# Substitutions in a minibinder against a VRR-NUC domain-containing protein

The target was a VRR-NUC domain-containing protein from Holdemania massiliensis, and the sequence used may represent just one domain.

Target sequence: MSLRNSKSYKTLEAELEKRLVDKVTNLGGLAWKFTSQGTVGVPDRIILFCGKIFFVEMKAPGKDLREIQQWRKHQLEREGFTVLRLRTKEEVDEFVDHLVHAEIQSQRESERRIAEIFGTKREGDQNAI

Its binding site combined hydrophobic strand residues (Leu30, Trp32, Phe34, Ile46, Leu48, Ile53, Phe55), a largely polar loop from Thr35 to Thr39, and a helix bearing Arg72, Gln75, Leu76 and Glu79, followed by Phe81. The binder was an 89-residue helical minibinder that met this surface mainly through helices 1 and 3.

Starting binder sequence: DDEERERRRRAEEQAQEELSELMEELFSLMDENPGESKKEILEKFLERLMNRYARFRENPPSEEDREERELMEEFFERIIEVFARQIES

The two are predicted to dock like this:
Amino acid sequence: MSLRNSKSYKTLEAELEKRLVDKVTNLGGLAWKFTSQGTVGVPDRIILFCGKIFFVEMKAPGKDLREIQQWRKHQLEREGFTVLRLRTKEEVDEFVDHLVHAEIQSQRESERRIAEIFGTKREGDQNAI
Amino acid sequence: DDEERERRRRAEEQAQEELSELMEELFSLMDENPGESKKEILEKFLERLMNRYARFRENPPSEEDREERELMEEFFERIIEVFARQIES
Repeated sequence: MSLRNSKSYKTLEAELEKRLVDKVTNLGGLAWKFTSQGTVGVPDRIILFCGKIFFVEMKAPGKDLREIQQWRKHQLEREGFTVLRLRTKEEVDEFVDHLVHAEIQSQRESERRIAEIFGTKREGDQNAI
Repeated sequence: DDEERERRRRAEEQAQEELSELMEELFSLMDENPGESKKEILEKFLERLMNRYARFRENPPSEEDREERELMEEFFERIIEVFARQIES
């Protein structure tokens, strides 16, 4: 059963995409759209955050990757890239939360290693944030 | 201020256009060379990326657009680093 509303699927997709871009940008990451006319099934957005790269395909609720997009996703994954299909506000928020969590843990691990090696004072590491 | 926002918007648009051309090259390399390994494909891609960056540095934006130049340099350097790391994996 399809859900009918007053907005087109393109409008819903664009709203989710804007949410993703705004949240990633607010964290200091880059979320760029790209197009490719000479290749098929490619994701339409790349995200760079803390030295990592994510390919993202935005889909409206109730939509999924077409077969050609699924083929491209698997190709990229075999090459070692992360490719995500995001189609709900919850999925966007969960992805962004994982970015934040990973950054905090990486920063804490680096600071712990430095203190371990050099005996650096630890009093200010929590307050530096 | 509105002038700084407009300069940044233009720089981001330029970076996105450059990114689209780079991604087309990557995907084309994959499609045109199906028997090549991940490492071989990415080495070819990195060579093209570094040549683009070298050409950008030889013809930089004017001094008035220093912030745009710095943004594009960071774009190239970040992309080069990430893709170089992919070769190691």

All structures and the effects of all substitutions were computed, not measured. Each mutant was built from, and compared with, the current lead, initially the starting design. Substitutions always refer to the binder.

## Mutant 1: Q16H, E24D, F27W, S28N

Introduced together, these substitutions were a predicted setback for binding. In helix 1, Trp27 kept most of the phenylalanine's contacts but lost target Arg72. The shorter Asp24 held target Ser36 without reaching the Gln37 and Gly38 backbone. His16 traded target Trp32 for Lys33, and Asn28 made no lasting contact.

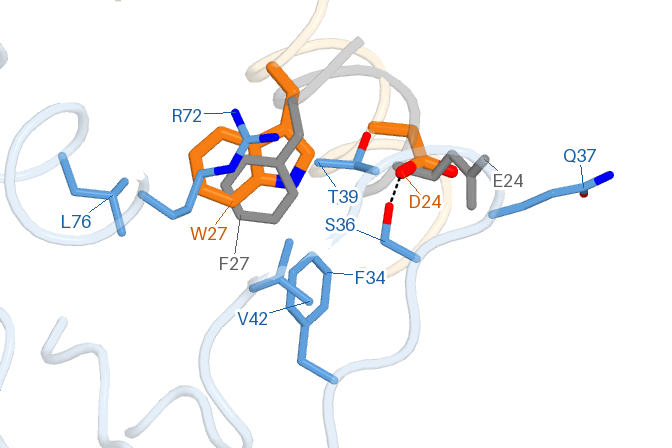
F27W and E24D near target Phe34, Ser36 and Arg72, with old side chains gray, new ones orange and target residues blue. The close-ups each come from a single predicted structure, whose polar contacts are dashed; some don't hold up in repeat predictions, and the text doesn't count them.

## Mutant 2: S20N, M30K, K38Y, F83V

Predicted affinity was lower than that of the current lead. Lys30 formed a salt bridge with target Glu79, but lost Leu76 and sat near the like-charged target Arg78. Tyr38 gave up a backbone hydrogen bond, and Val83 left target Ile53 and Phe81. Asn20 added contact with target Thr35, evidently too little to compensate.

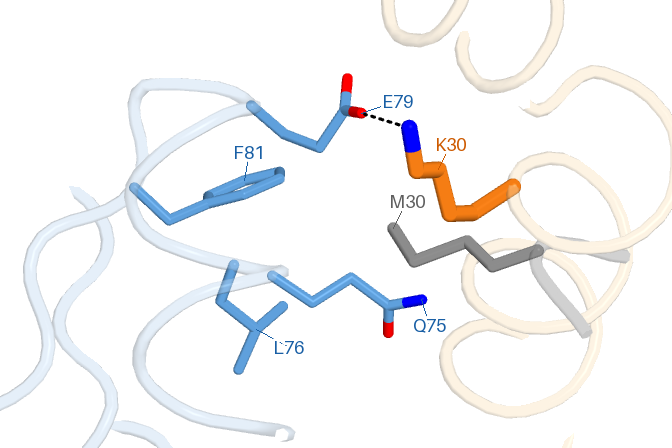
M30K beside target Gln75, Leu76 and Glu79.

## Mutant 3: Q16N, L19Y, E24N, F75H

With these substitutions, the model predicted looser binding. Binder Leu19 had nestled among target Trp32, Phe34 and Ile46, whereas the bulkier Tyr19 reached only Trp32. His75 moved from that tryptophan to target Leu30. Asn16 and Asn24 found hydrogen bonds to target Lys33 and Thr39, respectively, but those to Ser36, Gln37 and Gly38 disappeared.

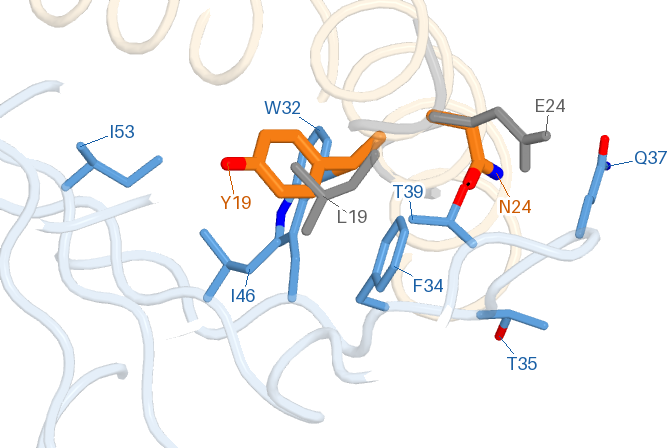
E24N and L19Y near target Trp32, Phe34 and Thr39, with the old binder overlaid on the new pose.

## Mutant 4: L19Q, M23N, E24D, R78E

Computed binding moved downward. Gln19 lost target Phe34 and Ile46, and Asn23 lost target Phe55, suggesting that polar amides covered this hydrophobic surface poorly. Asp24 retained only its bond to target Ser36. Binder Arg78 had rested against target Leu30 and Leu48, while its glutamate replacement hardly reached the surface.

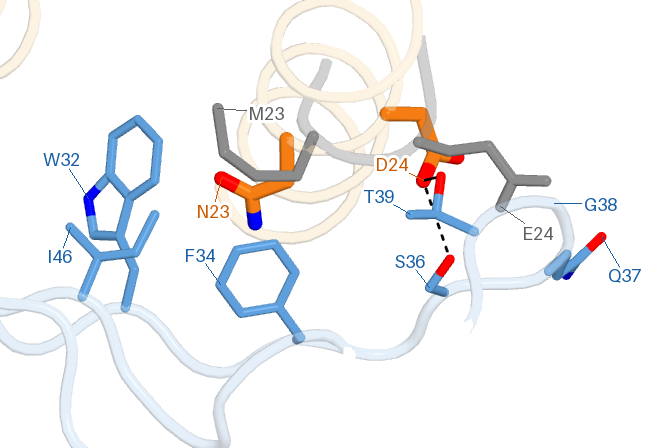
E24D and M23N near target Phe34, Ser36 and Gln37.

## Mutant 5: L19Y, D31W, K38Y

This combination was a large predicted setback. It altered Leu19's hydrophobic contacts, removed the charge pairing binder Asp31 with target Arg72, and replaced Lys38, which had bonded to the target Glu79 backbone. The model could not place the mutant reliably, so its contacts offered no explanation.

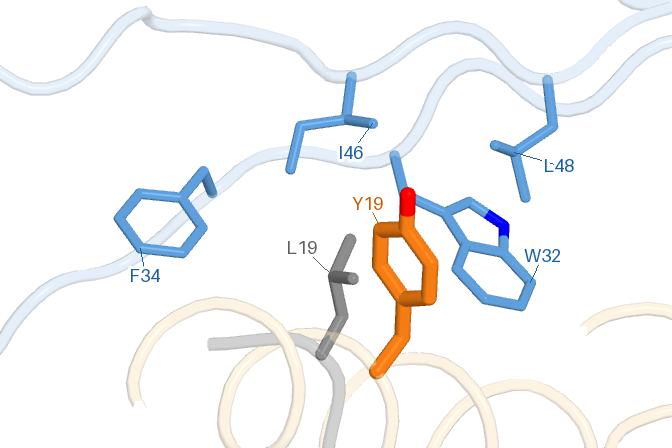
L19Y with target Trp32, Phe34 and Ile46.

## Mutant 6: L19M, D31Q, F83N

Predicted affinity fell far below the current lead's, again without a trustworthy pose. Methionine remained hydrophobic, but Gln31 could not form a salt bridge with target Arg72, and Asn83 lacked the ring that had covered target Ile53 and Phe81. Any of these changes could have contributed.

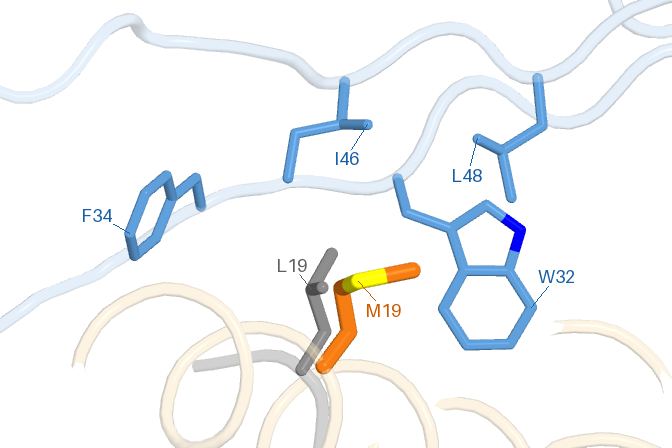
L19M with target Trp32, Phe34 and Ile46.

## Mutant 7: Q16M, L19Y, F83L

Looser binding was predicted here. Met16 preserved contact with target Trp32, but Tyr19 again missed Phe34 and Ile46. Leu83 only grazed target Ile53 and lost Phe81. Both new residues could make nonpolar contacts, so shape and reach probably mattered too.

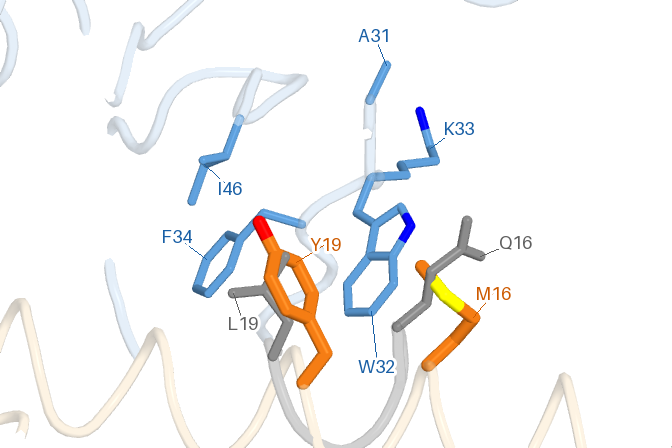
Q16M and L19Y beside target Trp32, Lys33 and Phe34.

## Mutant 8: E24D, K38P, R78T

Modelled binding stayed about level, and the current lead was kept. Asp24 held target Ser36 but not the neighboring backbone. Pro38, in helix 2, still touched target Glu79 without the lysine's hydrogen bond, and Thr78 lost target Leu30 and Leu48. These contacts were either dispensable or offset in some unseen way.

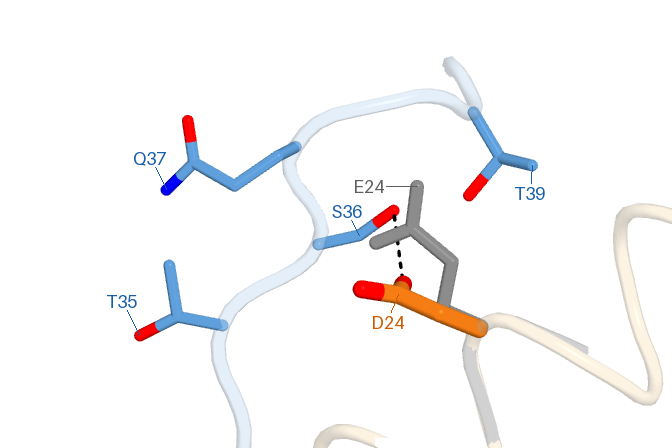
E24D near target Ser36 and Gln37, with the old binder overlaid on the new pose.

## Mutant 9: L19Q, D31T, V82S

These substitutions were a setback for predicted binding. Gln19 gained a hydrogen bond to the target Lys33 backbone but surrendered Phe34 and Ile46. Thr31 lost the salt bridge to target Arg72, and Ser82 lost the valine's contact with target Ile53. The new bond apparently did not repay those losses.

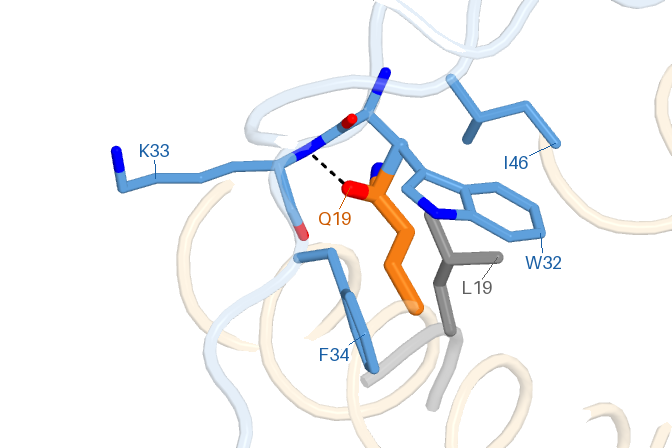
L19Q among target Trp32, Lys33, Phe34 and Ile46.

## Mutant 10: E24D, K38P, Q86H

Predicted affinity was higher, and this mutant became the current lead. Near the end of helix 3, Gln86 had touched only target Phe81. His86 added Gly80 and a hydrogen bond to the Glu79 backbone, the kind Pro38 could no longer supply. Asp24 bonded to target Ser36 and Gln37, and binder Gln16 gained target Lys33.

Mutant 8 shared E24D and K38P, so the difference lay in adding His86, retaining binder Arg78, or both. All three substitutions were carried forward.

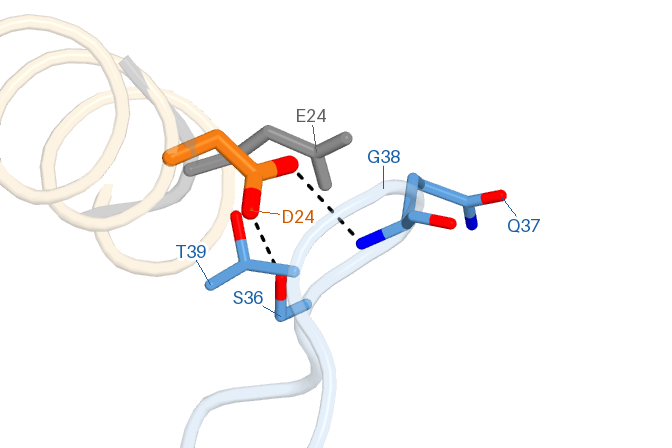
E24D beside target Ser36, Gln37 and Gly38.

## Mutant 11: L19A, D31N, I79E, R85G

The model predicted much looser binding and found no dependable pose. Ala19 removed most of a hydrophobic side chain, and Asn31 removed the charge facing target Arg72. Binder Glu79 introduced a charge where isoleucine had skimmed target Ile46 and Leu48. Gly85 discarded a side chain touching target Gly51 and may have destabilized helix 3.

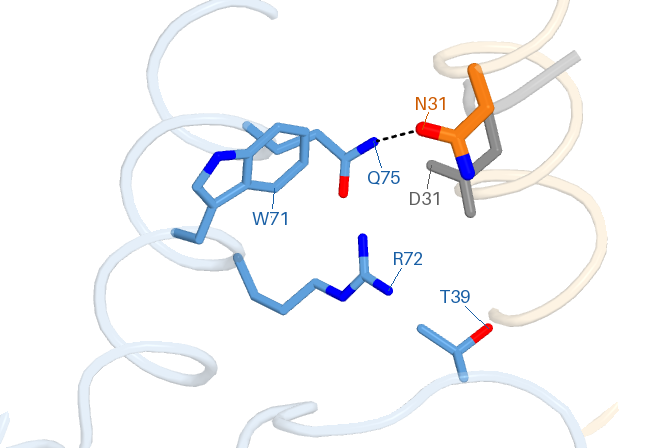
D31N with target Arg72 and Gln75.

## Mutant 12: L42S, L71E, R78I, V82K

The computed trend in binding was downward. Ser42 lost target Phe81 and Glu71 barely reached target Trp32, both replacing leucines on aromatic partners. Ile78 shifted from target Gly28 and Leu30 to Leu48 and Ile53, while Lys82 bonded to the target Gly80 backbone. Helix 3 seemed to have settled differently, to no net benefit.

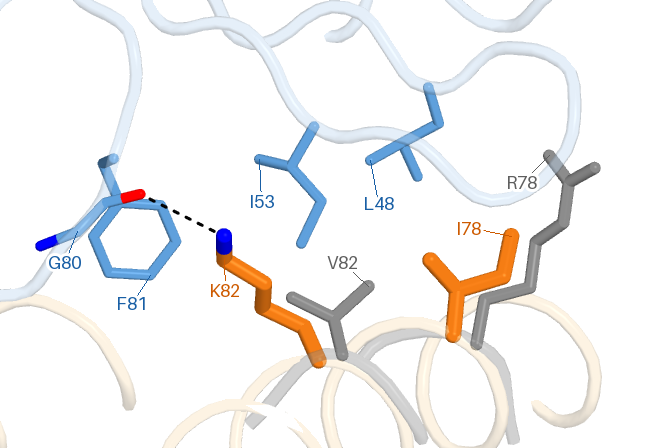
V82K and R78I near target Leu48, Ile53 and Phe81, with the old binder overlaid on the new pose.

## Mutant 13: L42R, E74Y, F83T

Together, these were a severe predicted setback. Arg42 gained a salt bridge with target Glu79, and Tyr74 lay against target Leu30. However, position 42 left target Phe81, and Thr83 only brushed that ring and lost Ile53. Uncovering this hydrophobic patch plausibly outweighed the new charge pair.

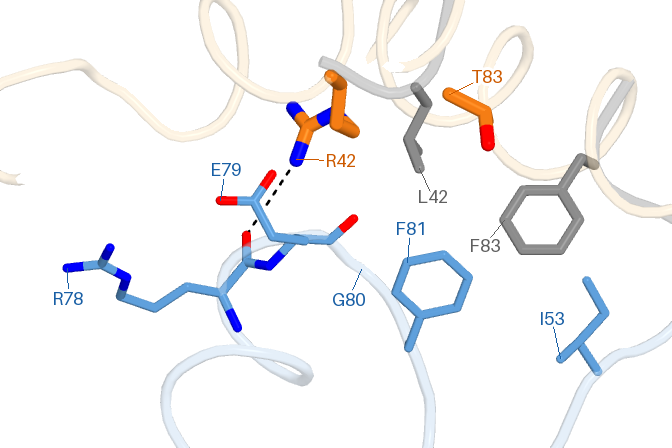
L42R and F83T near target Ile53, Glu79 and Phe81.

## Mutant 14: L71Y, F83V, H86S

Modelled affinity was far lower than the current lead's. None of the new residues held a consistent contact. Tyr71 left target Trp32, Val83 left Ile53 and Phe81, and Ser86 lost the histidine's hold on Glu79, Gly80 and Phe81. The smaller side chains probably could not span the gap from helix 3.

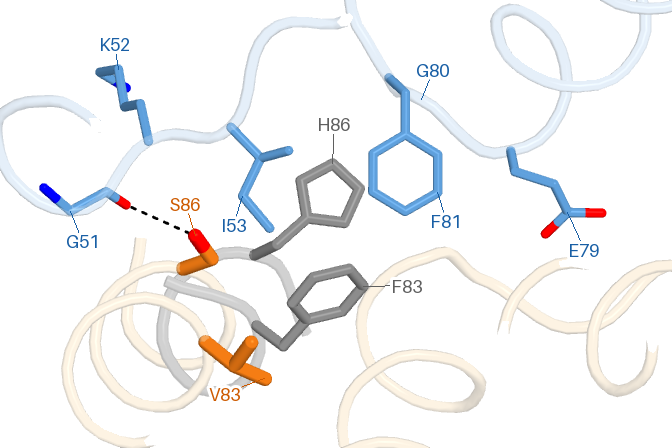
H86S and F83V opposite target Ile53, Glu79, Gly80 and Phe81.

## Mutant 15: A15Y, L19A, I79A, F83I

Much weaker binding was predicted. Tyr15 extended from target Trp32 to Leu30, but the other substitutions all reduced side-chain size. Ala19 lost target Phe34 and Ile46, Ala79 made no stable contact, and Ile83 kept target Phe81 without Ile53. Added bulk at the edge apparently could not replace central packing.

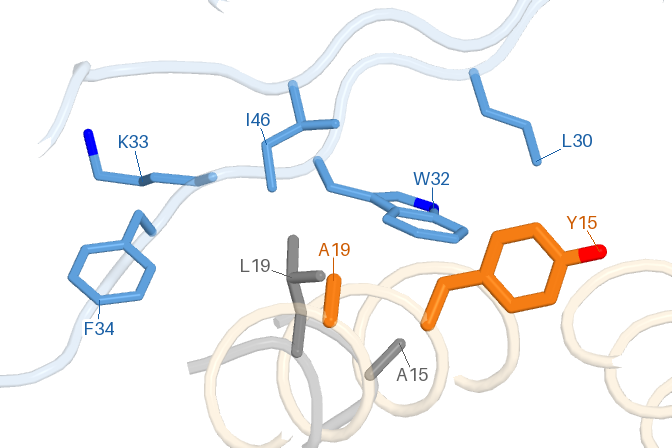
L19A and A15Y near target Leu30, Trp32 and Phe34.

## Mutant 16: L19F, I41L, F83V

Predicted binding went down. Phe19 retained target Trp32 and Ile46 but missed Phe34, so even a hydrophobic ring did not reproduce leucine's fit. Leu41 made firmer contact with target Glu79, while Val83 again lost Phe81 and scarcely met Ile53.

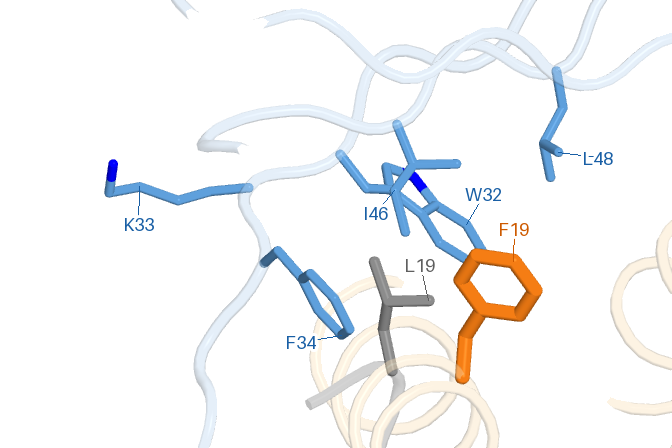
L19F among target Trp32, Phe34 and Ile46.

## Mutant 17: D2E, A15M, F75N

Introduced into the binder, this set was a predicted improvement and became the current lead. Met15 and Asn75 both kept contact with target Trp32, which gained binder Glu12 and Ile79 as neighbors and lost Leu71. Glu2 stayed off the interface. The longer methionine may have covered the tryptophan better than alanine, though the contacts did not single out a cause.

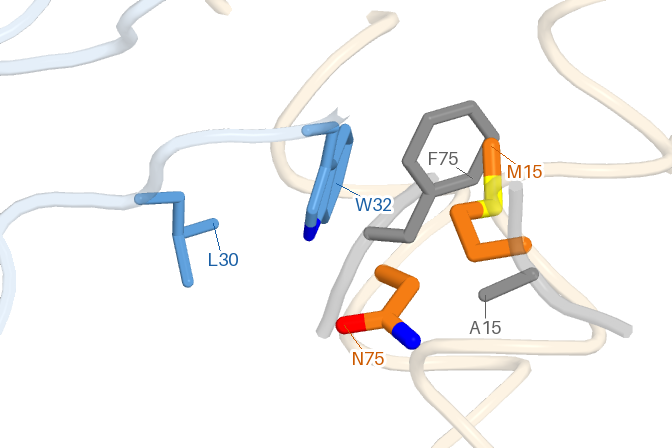
F75N and A15M beside target Leu30 and Trp32.

## Mutant 18: Q16E, E21G, I79L, F83W

The model predicted tighter binding, and these substitutions were kept. Trp83 preserved contact with target Ile53 and Phe81 using a larger ring system. Leu79 switched from target Trp32 to Leu48. Glu16 retained the glutamine's contacts, adding a negative charge near target Lys33, while position 21 remained out of contact. Fuller hydrophobic coverage was a plausible explanation, but no substitution was tested alone.

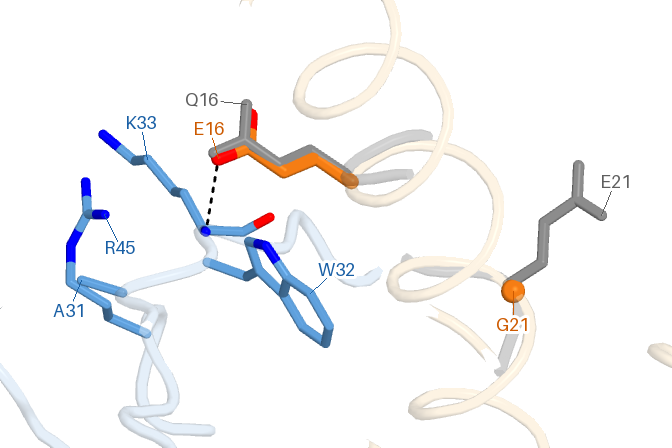
Q16E and E21G with target Trp32, Lys33 and Arg45.

## The resulting design

Mutant 18 was the best design overall, with a confidently modelled interface and far better predicted binding than the start. It carried D2E, A15M, Q16E, E21G, E24D, K38P, F75N, I79L, F83W and Q86H.

Final binder sequence: DEEERERRRRAEEQMEEELSGLMDELFSLMDENPGESPKEILEKFLERLMNRYARFRENPPSEEDREERELMEENFERLIEVWARHIES

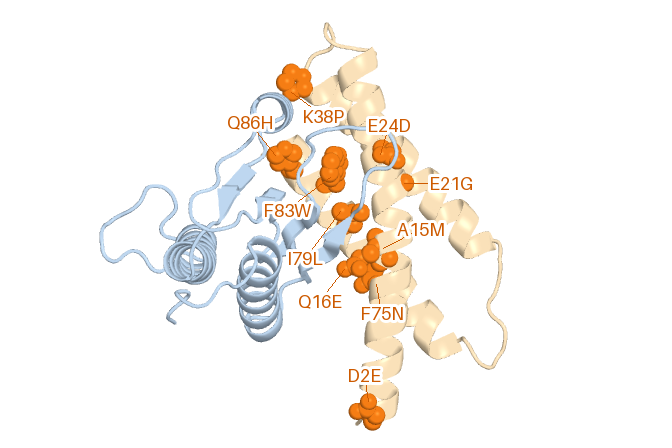
The final complex, with the target pale blue, the binder pale orange and side chains that differ from the start as orange spheres.

## What the target wants from a binder

Because substitutions came in groups, these preferences are inferences. The predictions most consistently favored two hydrophobic anchors. One was leucine at binder position 19, fitted among target Trp32, Phe34 and Ile46. The other was a large aromatic at position 83, phenylalanine or tryptophan, spanning target Ile53 and Phe81. Every mutant that replaced Leu19 or shrank Phe83 fared worse.

Around these anchors, the favored design placed nonpolar residues on nonpolar surface: Met15 on target Trp32, Met23 on Phe34 and Phe55, Phe27 on Val42 and Leu76, Leu42 on Phe81, Leu79 on Leu48, and Val82 on Ile53.

At the rim, the predictions favored hydrogen-bonding side chains: Glu16 for the target Lys33 backbone, Ser20 for Thr35, Asp24 for Ser36 and Gln37, and His86 for the Glu79 backbone. They also supported keeping binder Asp31 opposite target Arg72, although it was only ever replaced alongside Leu19. Binder positions 38 and 75 tolerated very different side chains.

The changes to avoid, according to the predictions, were shrinking the anchors, putting polar groups on the hydrophobic strands, and trading nonpolar contact for a new salt bridge or hydrogen bond.